User: The target is an AlpA family transcriptional regulator from the Terrabacteria group.

Target sequence: MTTSALRPALTAVDIGERLSLNRTSVYRLFSRKNHPLPHVRTGDTGVRVQADTFERWLREEEQMSVGATTSRRRA

Starting nanobody, numbered sequentially along the chain: QVQLQESGGGLVEAGGSLRLSCLGSGLTSSFFFVGWFRQAPGKEREFVASINLVKGSTNYADSVKGRFTISRDNAKNTVYLQMSSLKPEDTAVYYCAGNDFDGRRVWGQGTQVTVSS

Predicted complex (target, then binder):
Amino acid sequence: MTTSALRPALTAVDIGERLSLNRTSVYRLFSRKNHPLPHVRTGDTGVRVQADTFERWLREEEQMSVGATTSRRRA
Amino acid sequence: QVQLQESGGGLVEAGGSLRLSCLGSGLTSSFFFVGWFRQAPGKEREFVASINLVKGSTNYADSVKGRFTISRDNAKNTVYLQMSSLKPEDTAVYYCAGNDFDGRRVWGQGTQVTVSS
């Protein structure tokens, strides 16, 4: 069964290629407690991540790595 | 367990240059981002620069753009911060940090940079 979405989405394989990670490491990103990579399941074993979701998650990973901004973090 | 270790700090005159190093065993295979941060006396720790170890893209705080360059050497598991045109306000303890695959923040111990006028 093909996906019902008409837009391309990233599979676990696609994520691994982009991040230079094996499948086990990609699944750890889906299931980790701190800032998991958002995903939807497709059937029993499939996983999909929208490309813009993935890019936003990477940006958030960078933001979390860089700590608070200098001016507005404590509101 | 990956640990980060900074080196290269010291005393330098205003206008001078220093290169900081952040070494970690398996650094390029353990982190997506590595960043440099600094904390001056009486101030909060602030972001300086970061590098995306997958894509190679960089990001800089406005206060250091054009003067500092972050780079990496994958073969040496090292991230560098080249600091040029240093000013007294760049005086701080500099830290490198990244998030590991479990999302935990890992910090180095810090290296002191002192810029005299």

Reply: All structures and binding outcomes here are computational predictions, and none has been measured.

User: What do V54P and N59T in the nanobody's CDR2 do, together with G103S in CDR3?

Reply: The mutant ranks better and becomes the parent. The starting design has no reliable pose, whereas now P54 rests on target L21, S103 meets target N34, and T59 grazes target V66. Proline may steady the loop, but no mutation can take the credit alone.

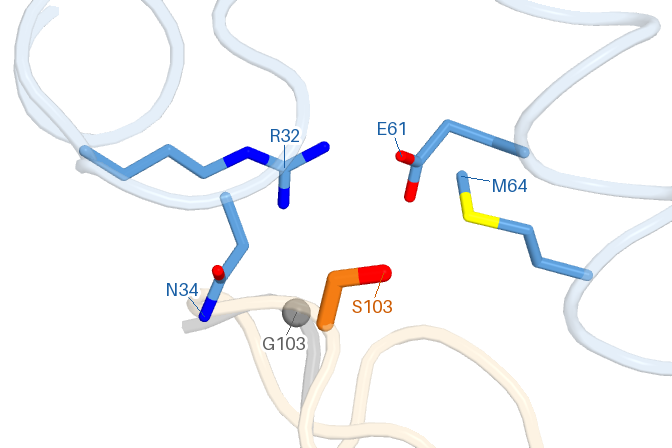
G103S near target R32, N34, E61 and M64, with close-ups using gray for old side chains, orange for new ones and blue for the target. Only one of the repeated predictions is pictured each time, with dashes for its possible hydrogen bonds; the text counts only contacts that most of the models share.

User: What about F33Y in CDR1, with P54V and T59N?

Reply: It ranks lower than the parent. Y33 keeps the phenylalanine's contacts with target E61, E62 and S65 and adds a hydrogen bond to the target's L58 backbone. V54 lies against target L19 instead of L21, and N59 only brushes target E62. Undoing the CDR2 mutations may cost more than the new bond offers.

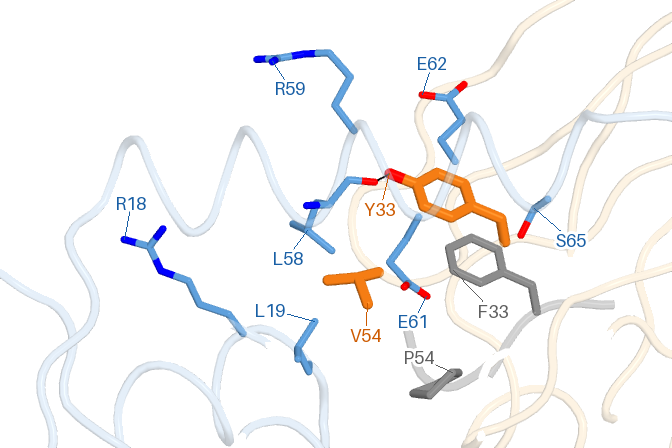
F33Y and P54V near target L19, L58, E61, E62 and S65.

User: How do N99I and R105T in CDR3 fare?

Reply: They rank far worse, with no dependable pose. In the parent, N99 lightly touches target M64 and S65, while R105 hydrogen-bonds to the backbone of target M64, S65 and G67. Threonine is probably too short to replace it, though I99 may also contribute.

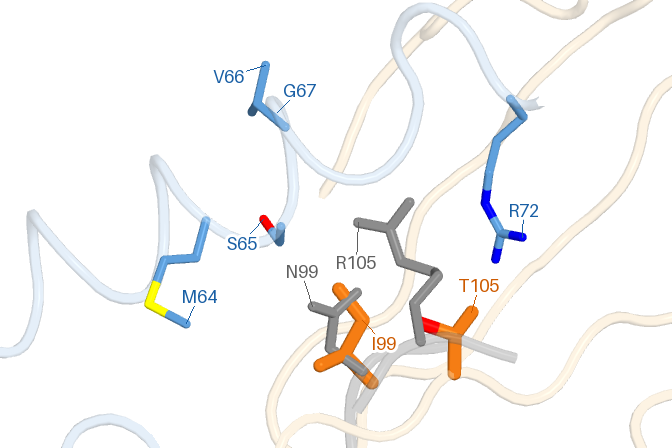
R105T and N99I near target M64, S65, V66 and G67.

User: And N99D with D102Y?

Reply: Predicted affinity falls sharply, and the pose is again uncertain. Tyrosine cannot form D102's salt bridge to target R28, and D99 brings a charge close to target M64. Either could be responsible.

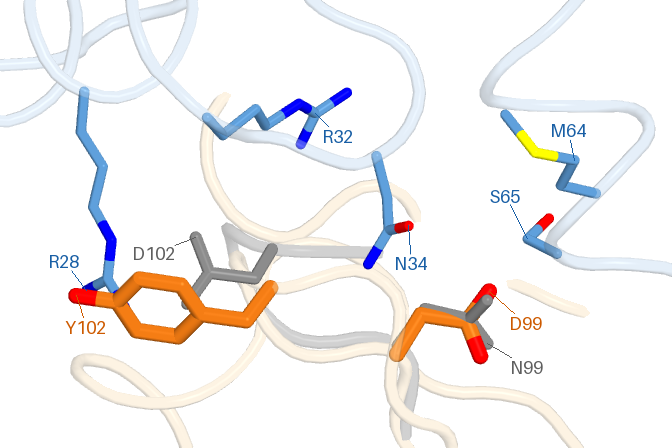
N99D and D102Y laid onto the parent's pose, near target R28, N34, M64 and S65.

User: What happens with F32L in CDR1 and S103G?

Reply: This mutant ranks far higher and is the new parent. Where F32 lay on target L19, L32 meets target L21 and L29, and G103 only skims target R32 and N34. The nanobody also shifts: framework F37 moves from target V66 and G67 to M64, framework F47 reaches target Q63, and S50 bonds to the target's E62 backbone. The smaller residues may allow a better seating.

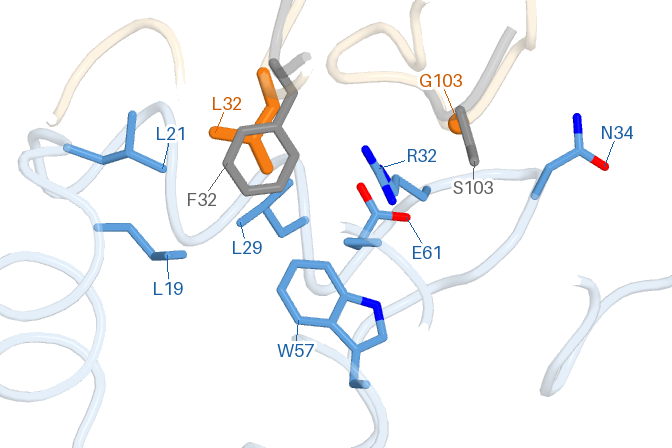
F32L and S103G near target L19, L21, L29, R32 and N34.

User: Suppose the nanobody takes F33A and N52L?

Reply: The pair is predicted to strengthen binding and is carried forward. F33 lay along target L58, E61 and E62, while the small A33 touches target M64. N52 hardly reached target L19, but L52 sits against target E62, as does T59 now. L32 leaves the target's leucines for E61, and S50 gains target M64. Removing the ring plausibly makes room around that methionine.

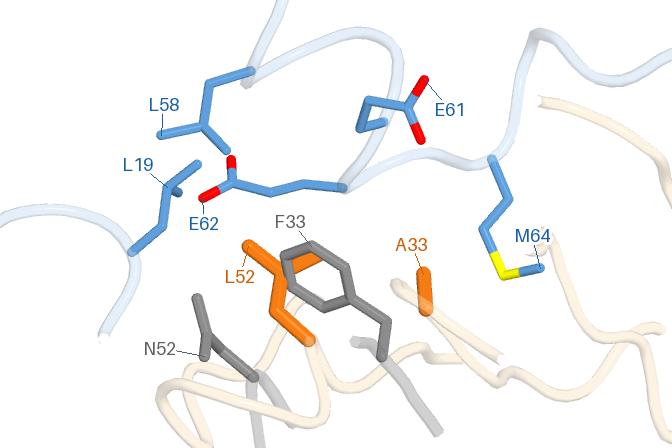
F33A and N52L near target L19, L58, E61, E62 and M64.

User: What do S50Y and D102S do?

Reply: They are predicted to destabilize the complex considerably. Y50 lies on target E62 and S65, without serine's bond to the E62 backbone or its contact with M64. S102 gives up the salt bridge to target R28. The pose shifts and A33 loses target M64, suggesting that the ring crowds this spot.

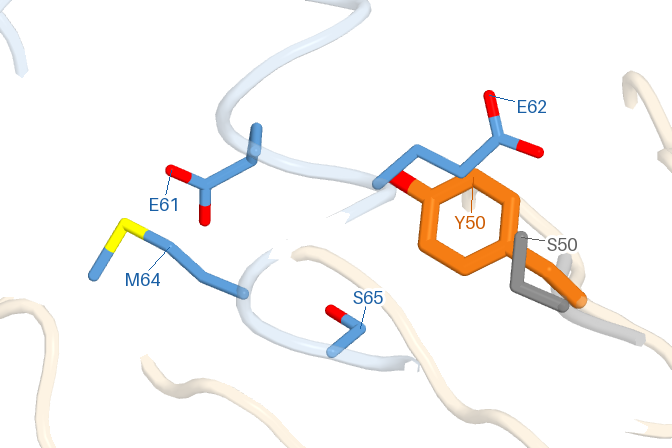
S50Y near target E61, E62, M64 and S65.

User: How about L52T with R105K?

Reply: The mutant ranks much lower. T52 scarcely reaches target E62. The parent's R105 bonds to the backbone of target M64, V66 and A68 and lies against M64 and G67, but K105 retains only M64. Positive charge alone seems insufficient, perhaps because arginine's broad tip can engage several carbonyls, although the smaller residue at 52 may share the blame.

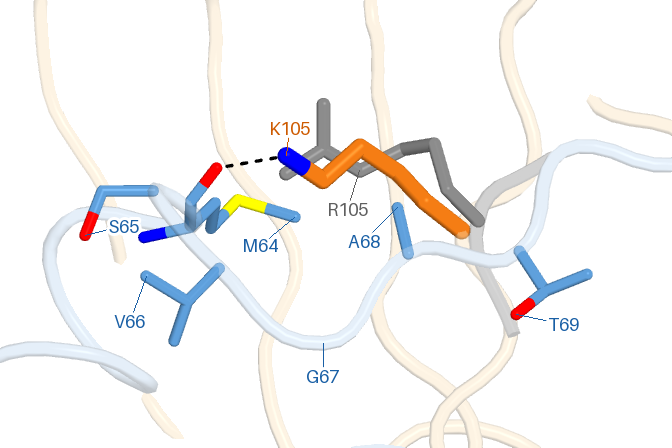
R105K beside the target stretch from M64 to T69.

User: And L52F with R105I?

Reply: Predicted affinity drops steeply. F52 keeps target E62 and adds L19 and L58. I105 still touches target M64 and G67, but arginine's hydrogen bonds are gone, and both A33 and S50 lose target M64. Extra hydrophobic contact apparently does not compensate.

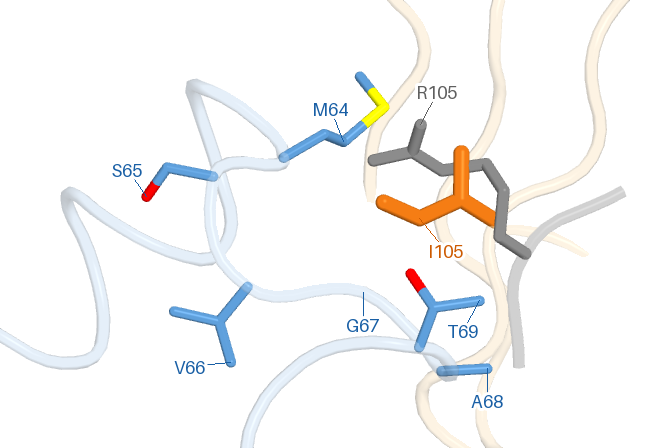
R105I beside the target stretch from M64 to T69.

User: What comes of T59L and G103H?

Reply: They rank far worse. L59 adds target Q63 to its E62 contact. H103 reaches target R32, N34 and H35 and bonds to E61, but glycine's backbone bond to target A68 disappears. N99 and R105 also lose their bonds to target V66, so the imidazole may disturb the surrounding backbone pairing.

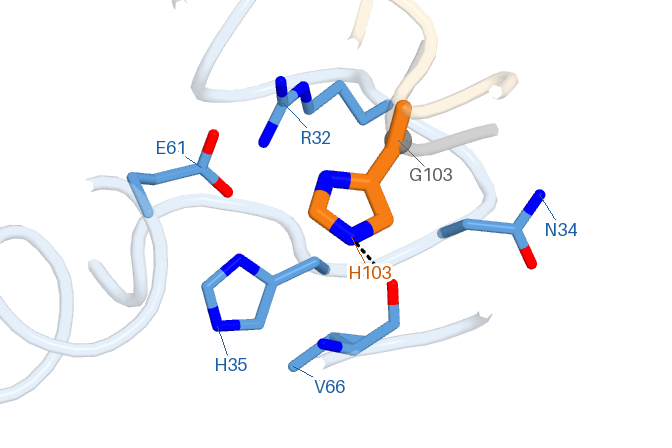
G103H near target R32, N34, H35, E61 and V66.

User: What about S50T, P54K and D102S together?

Reply: The ranking is essentially unchanged, and the parent stays. T50 keeps the bond to the target's E62 backbone, K54 covers target S20 and L21 as proline does, and S102 replaces the salt bridge to target R28 with a hydrogen bond. Since D102S is tolerated here, S50Y looks the likelier problem in their earlier pairing.

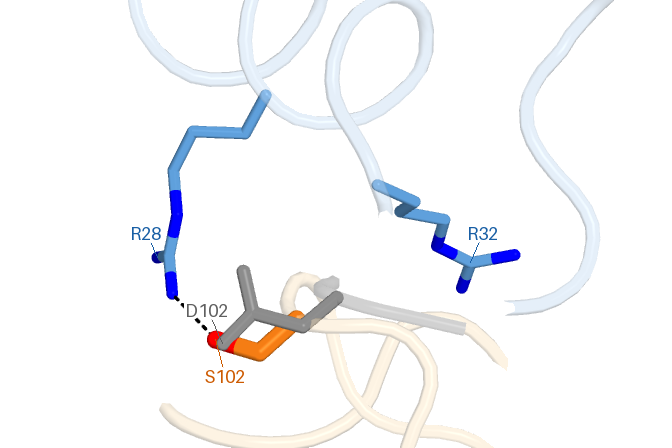
D102S near target R28 and R32, with the parent laid onto the mutant's pose.

User: How does CDR3 respond to N99H, D100S and G103A?

Reply: The trio is predicted to weaken binding greatly. S100 preserves the backbone bond to target R32. H99 bonds to target E61 instead of the V66 backbone, and A103 touches target N34 rather than pairing with A68. The pose moves, taking F37 off target M64 and F47 off Q63. Added bulk at 99 or 103 may be the cause.

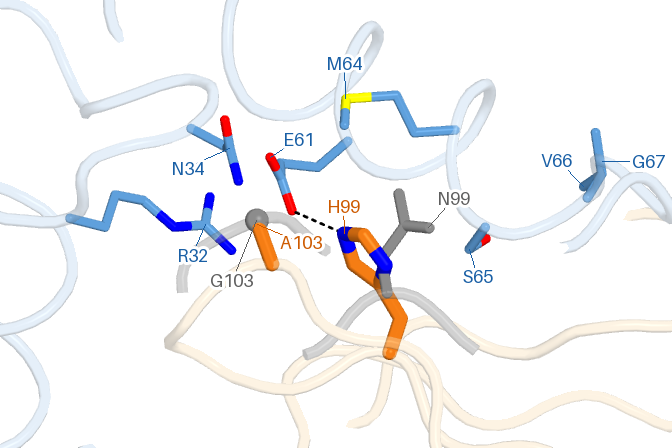
N99H and G103A near target N34, E61, M64, S65 and V66.

User: And A97S with F101A?

Reply: This mutant ranks far lower. Residue 97 only grazes target M64 either way. F101, however, nestles against target L21, R28 and L29 and bonds through its backbone to R32, whereas alanine just brushes the two arginines. Leaving that largely hydrophobic patch uncovered is the likely cost.

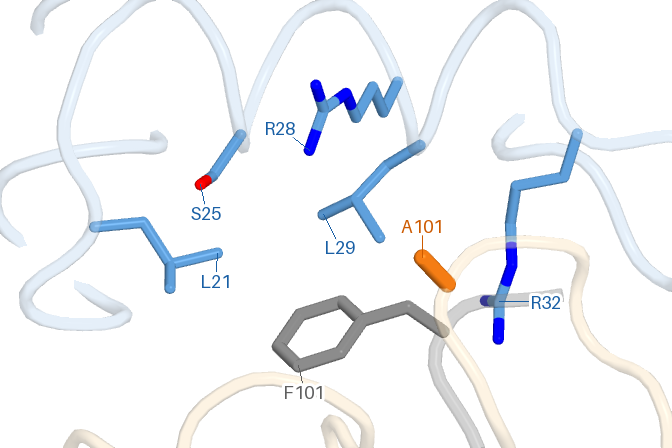
F101A near target L21, S25, R28, L29 and R32.

User: What do S50N, K55G and S57A do in CDR2?

Reply: Predicted affinity falls a long way. N50 loses serine's bond to target E62 and its contact with M64. G55 gives up lysine's bond to the target's R18 backbone, and A57 loses a faint touch on target E62. CDR2 appears to loosen in several places at once.

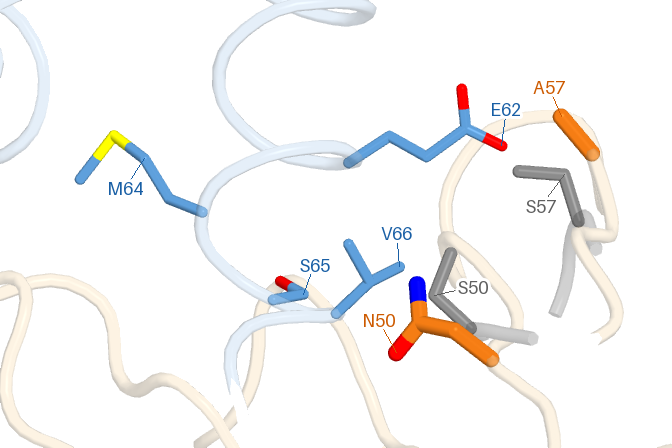
S50N and S57A near target E62, M64, S65 and V66.

User: What about S50F and D100T?

Reply: They rank much worse. T100 retains the backbone bond to target R32. F50 lies on target E61 and E62 but cannot make serine's hydrogen bond, and the pose shifts, separating A33 from target M64. As with tyrosine, an aromatic ring seems too large here.

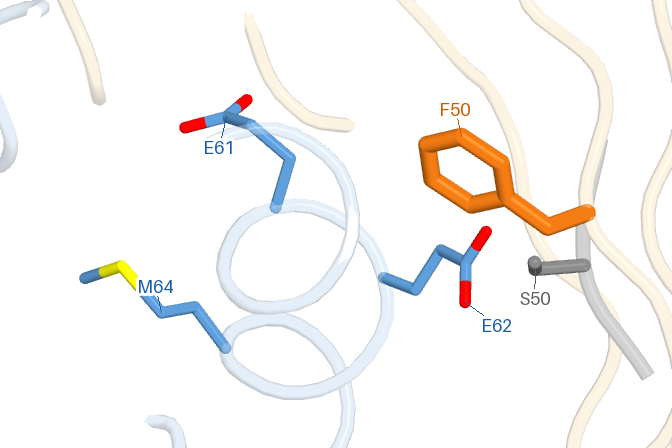
S50F near target E61, E62 and M64.

User: And S50T with D102N?

Reply: The pair is predicted to weaken binding. T50 holds on to target E62 and M64, but N102 loses both the salt bridge to target R28 and the backbone bond to N34. Because S50T appears in the evenly ranked mutant, where S102 still bonds to target R28, asparagine is the likelier cause.

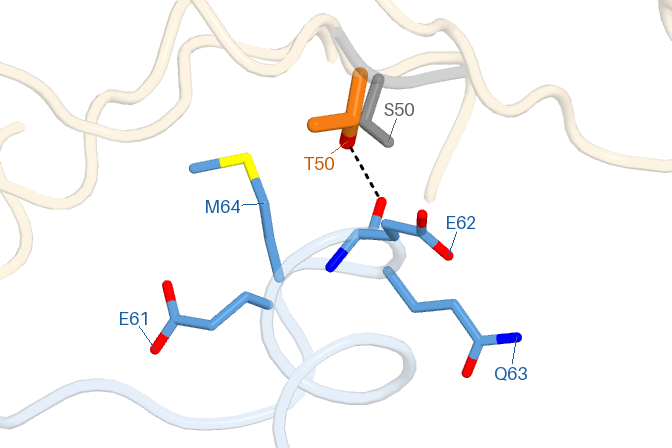
S50T near target E61, E62, Q63 and M64.

User: How do P54V, K55R and T59N fare?

Reply: They are predicted to destabilize the complex markedly. R55 trades the bond to target R18 for a salt bridge with target E55 and contact with L58. V54 leaves target S20 and L21 for L19, and N59 moves from target E62 to Q63. R105 also loses target G67 and A68, so the new salt bridge may come at the expense of the wider fit.

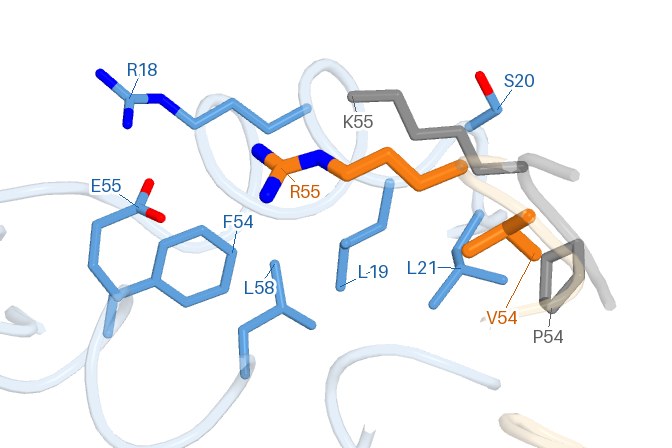
K55R and P54V near target R18, L19, S20, L21, E55 and L58.

User: What happens with K55Y, G103S and R105H?

Reply: The mutant ranks far worse and has no trustworthy pose. The mutations replace residues that bond to the backbone of target R18, M64, V66 and A68. Their effects cannot be separated, though the result matches the other R105 replacements.

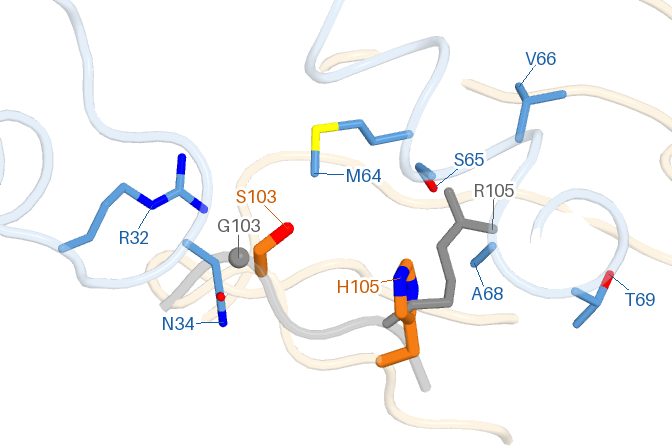
R105H and G103S near target R32, N34, M64, V66 and A68.

User: Which design is best overall, and what does this target want?

Reply: The best carries F32L, F33A, N52L, V54P and N59T, with glycine restored at 103. It ranks far above the start and has a confidently predicted interface.

Final sequence: QVQLQESGGGLVEAGGSLRLSCLGSGLTSSFLAVGWFRQAPGKEREFVASILLPKGSTTYADSVKGRFTISRDNAKNTVYLQMSSLKPEDTAVYYCAGNDFDGRRVWGQGTQVTVSS

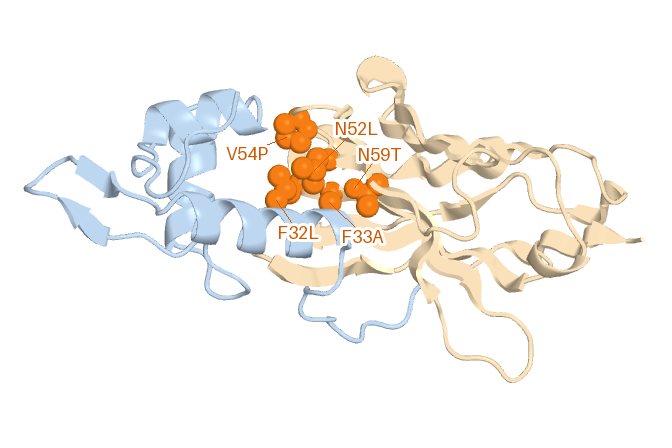
The whole final complex, with the target pale blue, the nanobody pale orange and side chains that differ from the start as orange spheres.

The predictions favor a nanobody that surrounds target M64, using A33, F37, S50, N99 and R105, and hydrogen-bonds to the target's loop backbone from M64 to A68 through N99, G103 and R105. They favor an aromatic F101 on target L21, R28 and L29, with aspartate or possibly serine at 102 to engage R28.

Along the target's helix, they favor L32 against W57 and E61, L52 and T59 against E62, and a small hydroxyl side chain at 50 for the E62 backbone. Proline, or perhaps lysine, at 54 covers target S20 and L21, while K55 reaches the target's R18 backbone.

They disfavor rings at 50, enlarging G103 in this pose, shrinking F101, replacing N99 or R105, and pairing V54 with N59. These mutations all come in combinations, so each preference is an inference, but new contacts repeatedly fail to help when the hold on the target's M64 to A68 loop slips.